Target, a rhodanese domain-containing protein from Pseudomonadota: MNPVDNAAPAAKTENLEISLASATELCRLGLGTMIDIRQSFEIEMKGAIPGTVHIPLSEVKLLLGHALTEDEQDVLDAGKPSDIDVREFFTTINRLHHAHDNILLCICNSGRRSLYAAQLLRSLGYAKALSVAGGFQAWKKQQQALQNA

Starting minibinder: SEEEAEKARQEIETLELKDAMQVMVDYLLENKAKGKEEEKKAMEMLKKPLAQLKEQAKNLPQDMKDLIKELEEILEKPELDEKKLEDLLAKL

Folding the sequences together gives this model.
């Protein structure tokens, strides 16, 4: 069943999650886009995940405010460069595919923030948005296991 | 509604703060284990991100601001107190 059909509040978290292995396979097949929602300093300190598109959660949060008022957009233009990237991101991905066809795979450090990011993206029409369980921590453990095996 | 949207923004900002601090504390603990040179570099590297996080938290509840202050106090010392870092991590 499509995760959109199972977005009821009681089961929402489990219906929004995807394993790291499945998310990786969707990206390998060209079916999904992995979005790293960590802040820039987290990436500088802990490293990037190859193949991800970096959209900090602060910019995803602006979608909630942008969807509600245009006045907040004007304030953002006055001096917050990160806010401009949100509009560019949606322009770019909508040129590639319709919003409802895009599988957006949100990943953060531990998987907590990415649940909210996936919920927000679904409310904006990205019906296949998912959260990568375990986040960067799971990815890092997987990389360490591959190196030690 | 606007009230619901504002509440959602605060919840997301709170989660952002806690996760950012968790990354910072993990980074400090990781580099303390590597040696004194790495410890000092990590402490210096966090000054700017922590100042930015403090600015982001201006409109958040006092308990969130207190978490930031706790980390600032840890960074004011010449060496990292591992137990204080672990205690802070547990709050996050």
């Amino acid at each position: 069943m499509n995760p959109v059909d199972n977005a009821a509040p009681a089961a929402k978290t489990e219906n929004l999650e995807i394993s790291l292995a499945s998310a990786t396979e969707l990206c390998r097949l060209g079916l999904g886009t992995m979005i790293d929602i960590r802040q820039s300093f987290e990436i500088e300190m802990k490293g990037a995940i190859p193949g991800t598109v970096h959209i900090p959660l602060s910019e995803v949060k602006l979608l909630l405010g942008h969807a509600l008022t245009e006045d907040e957009q004007d304030v953002l233009d006055a001096g917050k460069p990160s806010d401009i990237d949100v509009r560019e991101f949606f322009t770019t991905i909508n040129r590639l595919h319709h919003a409802h066809d895009n599988i957006l795979l949100c990943i953060c450090n531990s998987g907590r923030r990415s649940l909210y990011a996936a919920q927000l993206l679904r409310s904006l029409g990205y019906a296949k948005a998912l959260s990568v369980a375990g986040g960067f921590q799971a990815w890092k453990k997987q990389q360490q296991a591959l190196q030690n095996a | 509604s606007e009230e619901e949207a504002e509440k959602a923004r605060q919840e997301i900002e709170t989660l952002e703060l806690k996760d950012a601090m968790q990354v910072m504390v993990d980074y400090l603990l990781e580099n303390k284990a590597k040696g004194k040179e790495e410890e000092k570099k990590a402490m210096e590297m966090l000054k700017k991100p922590l100042a930015q996080l403090k600015e982001q938290a201006k409109n958040l509840p006092q308990d969130m601001k207190d978490l930031i202050k706790e980390l600032e106090e840890i960074l004011e010392k010449p060496e990292l107190d591992e137990k204080k870092l672990e205690d802070l991590l547990a709050k996050l």

All structures and binding outcomes described here are computed predictions, not measurements.

The first mutant, E16K+K18Y, has lower predicted affinity than the starting design. On binder helix 1, E16 forms a salt bridge with target R113, hydrogen-bonds to Q39 and lies against L57, while binder K18 only grazes target R112. The mutant cannot be placed reliably on the target. A positive charge facing R113 is a plausible cause, although the two swaps are not tested separately. The starting design remains the current lead.

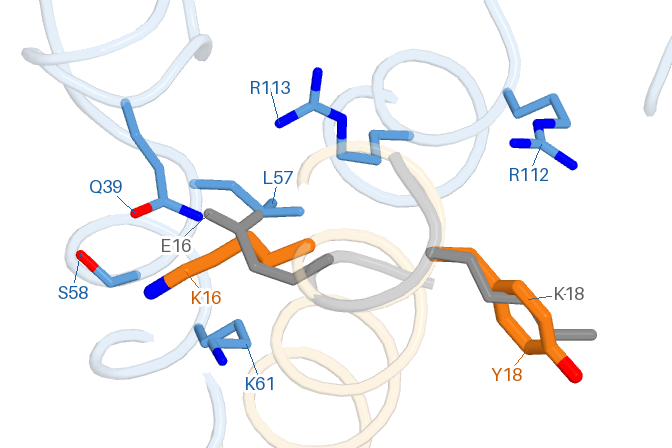
E16K+K18Y overlaid on the earlier pose near target Q39, L57, R112 and R113, with old side chains in gray, new ones in orange and target residues in blue. Here and below, any dashes link polar atoms that lie close in one sampled model; a bond that most other predictions lack is treated as absent in the text.

M24R+L92E reduces predicted binding and is dropped. Binder M24, on helix 1, rests on target F41, and the binder's terminal L92 hydrogen-bonds to target R112 through its backbone. No dependable pose emerges with these swaps. Arginine probably suits the nonpolar ring of F41 less well than methionine does, but L92E may share the blame.

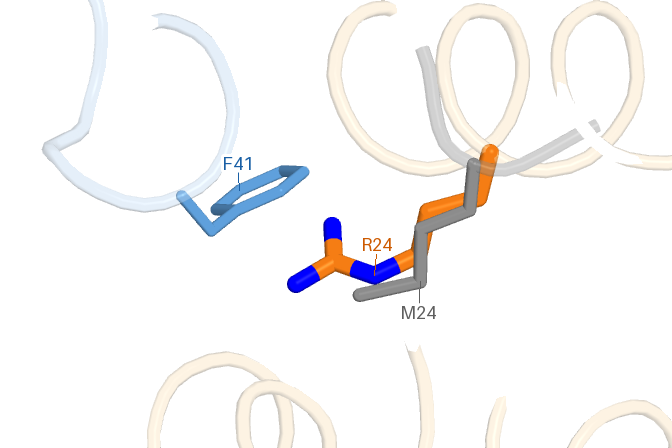
M24R beside target F41.

With A8G+D19Y, the modelled interface deteriorates, and neither swap is kept. Both sit on helix 1, where A8 has no lasting contact with the target but D19 forms salt bridges with target R112 and R113. The mutant's placement is uncertain. Tyrosine removes the charge that pairs with those arginines and adds bulk, which seems the likelier cause, though glycine could also loosen the helix.

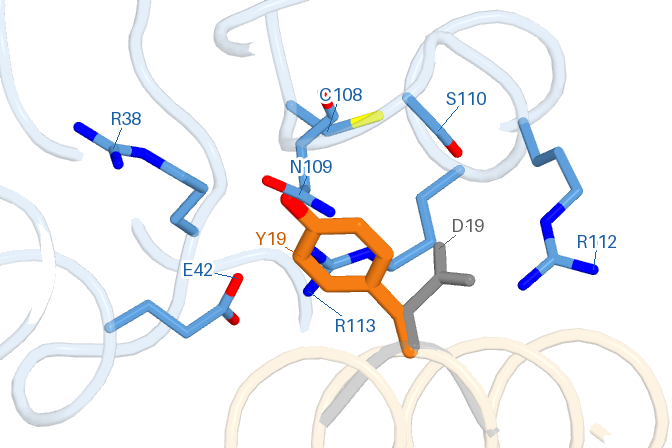
D19Y overlaid on the earlier pose, with target N109, S110, R112 and R113.

R9A leaves predicted binding essentially unchanged. Binder R9, early in helix 1, pairs with target E72, whereas alanine makes no persistent contact. That salt bridge appears to contribute little, as is common for charge pairs exposed to water. The current lead retains R9.

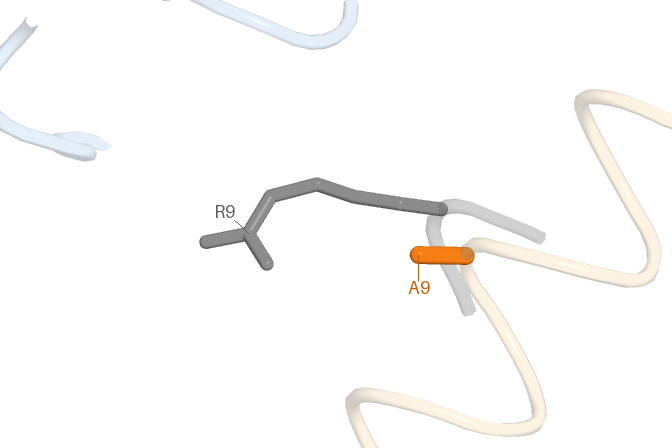
R9A, with the earlier binder overlaid on the new pose.

Predicted affinity is higher for L46V, which becomes the current lead. This helix 2 position leans on target M45 as either leucine or valine, and elsewhere binder I12 loses contact with target L57. The contacts do not explain the gain, although a shorter side chain may fit more comfortably against M45.

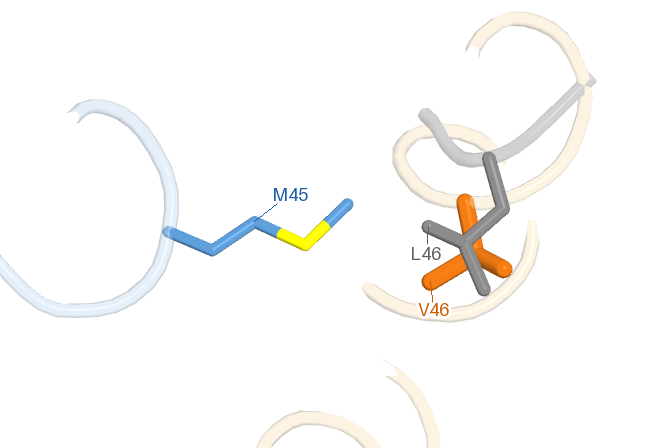
L46V next to target M45.

I12Q+Q22D greatly improves predicted binding, and both helix 1 swaps join the current lead. Binder position 12 lies against target Y116 before and after. Position 22 stays peripheral: glutamine brushes target N109, S110, R112 and Q137, and aspartate only N109 and Q137.

The larger changes occur nearby. Binder E16 gives up its hydrogen bond to target Q39 and its salt bridge to R113, gaining a salt bridge to K61 and contact with L57. Binder D19 settles against target R112, and binder P49 leaves target M45. A polar residue at 12 and extra negative charge near the target's arginines may help seat the helix, but neither swap can be credited alone.

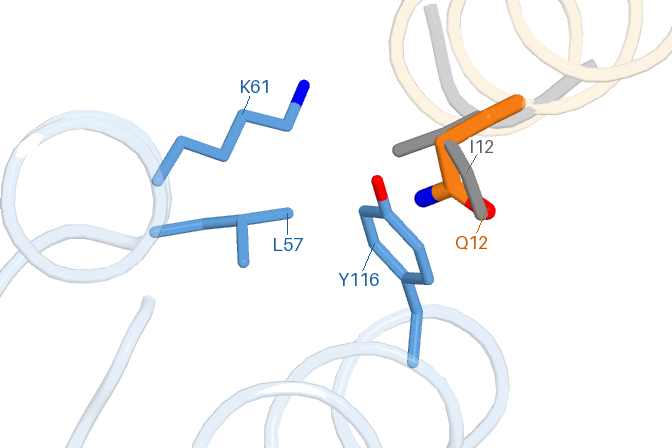
I12Q with target L57, K61 and Y116.

V46I lowers predicted affinity, so valine stays. Isoleucine still touches target M45, but on helix 1, L15 loses target R113, and D19 loses its packing against target R112 while gaining a hydrogen bond to S110. Since leucine and isoleucine both trail valine, the position seems to prefer the smaller side chain, perhaps because extra bulk shifts the neighbouring helix.

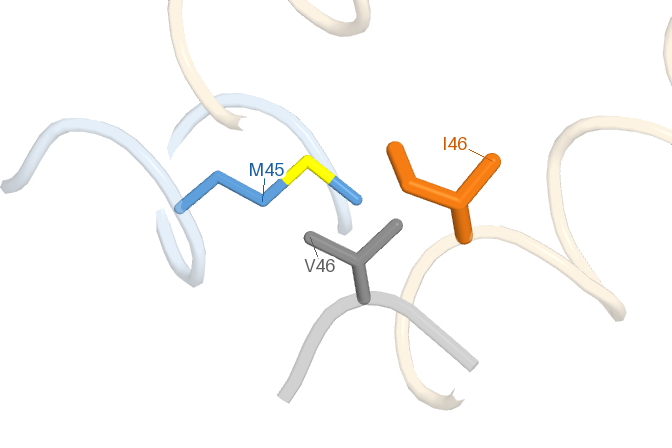
V46I beside target M45.

For L92V, predicted binding is about the same as for the current lead. The binder's last residue only skims target R112 in either form. Binder D19 gains a hydrogen bond to target S110, while binder L15 loses target R113 and binder E16 loses target L57 and K61. These changes have little net effect, and the swap is not carried forward.

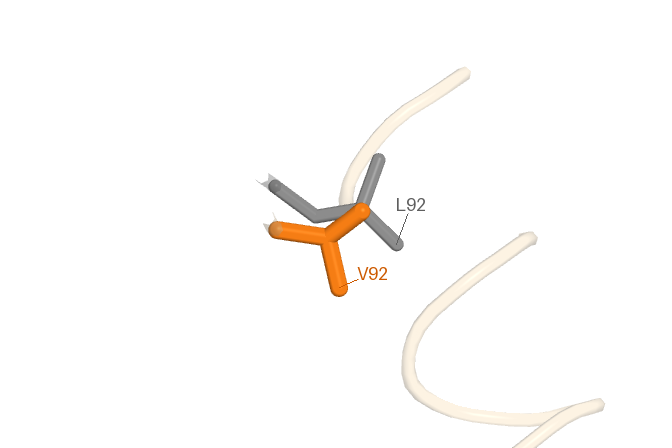
L92V at the end of the binder chain.

A20E improves the modelled interface and enters the current lead. On helix 1, alanine touches only target F41; glutamate keeps that contact and also reaches Q39. Elsewhere, binder D19 gains a hydrogen bond to target S110, and binder L15 parts from target R113. The longer side chain probably covers enough extra surface to outweigh placing its negative charge near target E42.

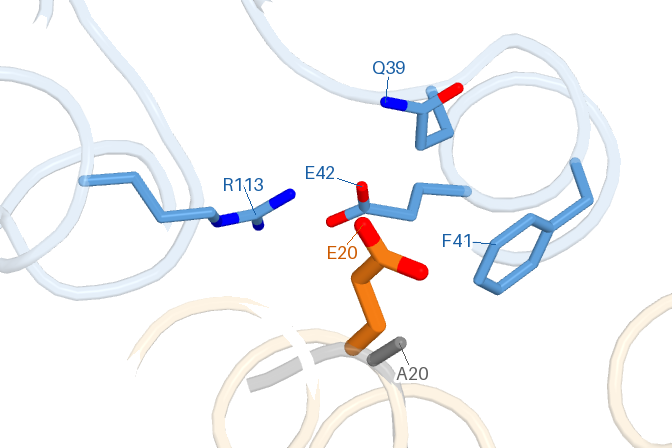
A20E among target Q39, F41, E42 and R113.

A5H makes no appreciable difference to predicted affinity and is left out. Alanine, near the start of helix 1, has no regular partner, and histidine only brushes target D5 and A7. The hydrogen bond from binder D19 to target S110 disappears. Such glancing contact with the target's N-terminal stretch seems to offer little.

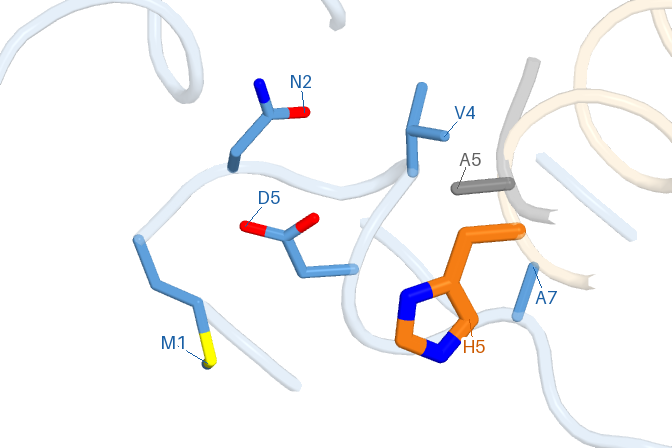
A5H near the target's N-terminal residues, including D5 and A7.

Predicted binding is unchanged by L53V. Neither side chain at this helix 2 position holds a contact with the target, and the other contacts stay as they are. The current lead keeps leucine.

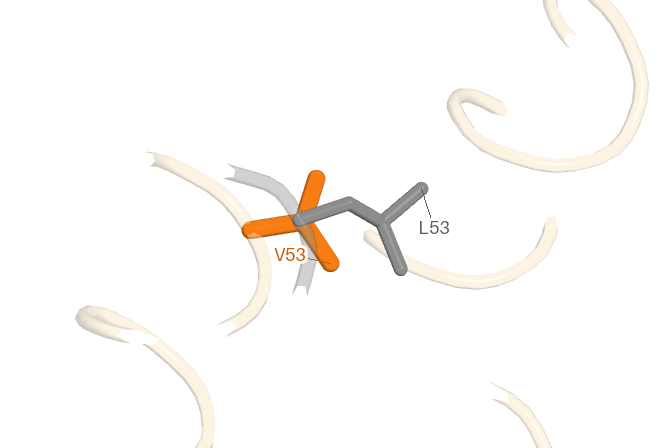
L53V on the binder.

Q12E+L15E leaves predicted affinity roughly level, and the pair is not adopted. On helix 1, E12 lies against target Y116 just as Q12 does, but E15 only grazes target R112, where leucine makes fuller contact. Binder E20 gains a hydrogen bond to target Q39, and binder D19 loses its bond to target S110. General attraction to the nearby arginines may compensate for the lost packing, though the paired swaps could also mask each other.

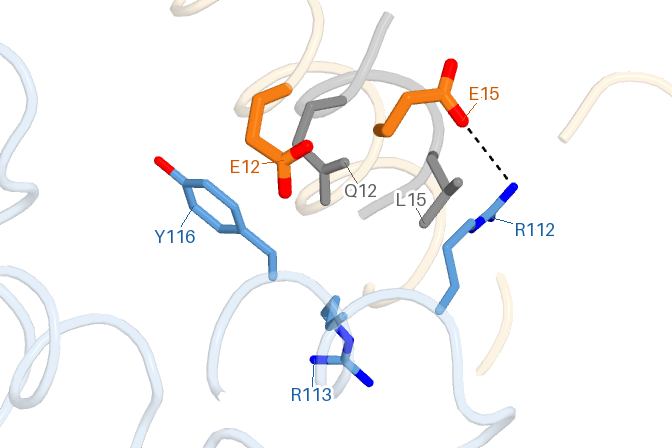
Q12E+L15E with target R112, R113 and Y116.

With Y27S, the modelled interface neither improves nor deteriorates. Serine maintains this helix 1 position's contact with target M45. Binder V23 picks up target F41, and the binder's own M45 meets target E44 and M45, while binder D19 loses its hydrogen bond to target S110. The aromatic ring appears dispensable, possibly because its neighbours fill in. Y27 remains in the current lead.

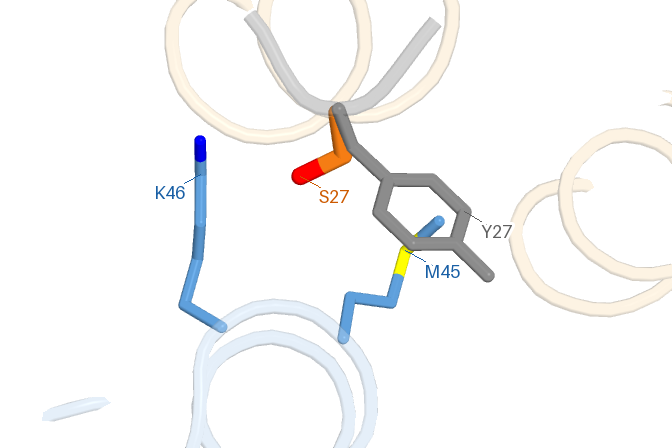
Y27S alongside target M45 and K46.

Predicted binding is reduced by M24W, which is discarded. Methionine touches target F41, whereas tryptophan spans target F41 and M45. Binder M45 also gains contact with target M45, but binder E20 loses target Q39 and binder V46 loses target M45. The large ring may crowd out its neighbours, so reaching more of the target from one position need not benefit the whole interface.

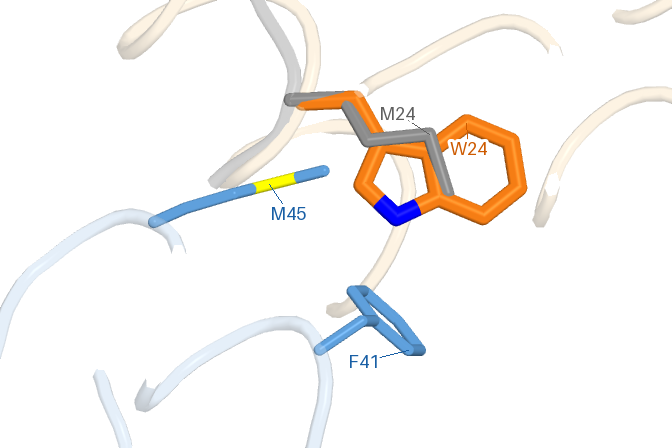
M24W against target F41 and M45.

V23D has about the same predicted affinity as the current lead and is not retained. Valine, on helix 1, sits against target E42, K46 and N109. Aspartate keeps these contacts, reaches target M45 and forms a salt bridge with K46, while binder D19 and D22 gain hydrogen bonds to target N109. However, it also brings a like charge close to target E42, binder E30 loses its own salt bridge to K46, and binder V46 separates from target M45. The gains and costs seem to cancel.

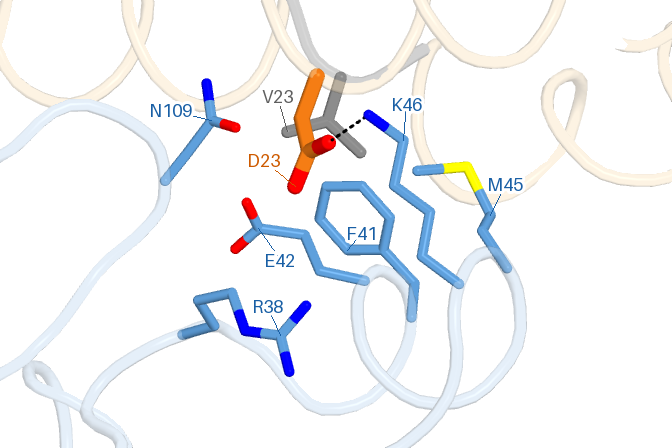
V23D among target E42, M45, K46 and N109.

The best design overall carries I12Q+A20E+Q22D+L46V. Its interface is modelled with confidence, and its predicted affinity is far higher than that of the starting design.

Final sequence: SEEEAEKARQEQETLELKDEMDVMVDYLLENKAKGKEEEKKAMEMVKKPLAQLKEQAKNLPQDMKDLIKELEEILEKPELDEKKLEDLLAKL

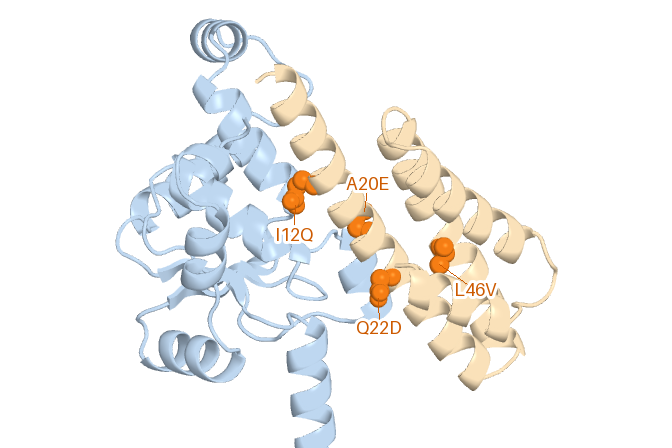
The final complex, with the target in pale blue, the binder in pale orange and side chains that differ from the start as orange spheres.

Against this target, the predictions favor a helix 1 that presents acidic side chains to the target's basic residues. Binder D19 pairs with target R112 and R113, E16 with target K61, and D26 and E30 with target K46. Positions 16 and 19 are best left acidic, although the evidence against lysine and tyrosine there comes from double swaps. Glutamate is preferred to alanine at 20, where it reaches target Q39 and F41, and binder Q12 and D22 are favored as a pair.

Around target F41 and M45, the predictions favor nonpolar side chains of modest size: binder M24 and P49 against F41, and binder V46 against M45. Extra bulk, such as tryptophan at 24 or leucine or isoleucine at 46, is best avoided, and arginine at 24 is suspect. Binder positions 5, 9, 23, 27, 53 and 92 each tolerate the single swap tested without a predicted gain, so an added contact or salt bridge is best judged alongside what it displaces.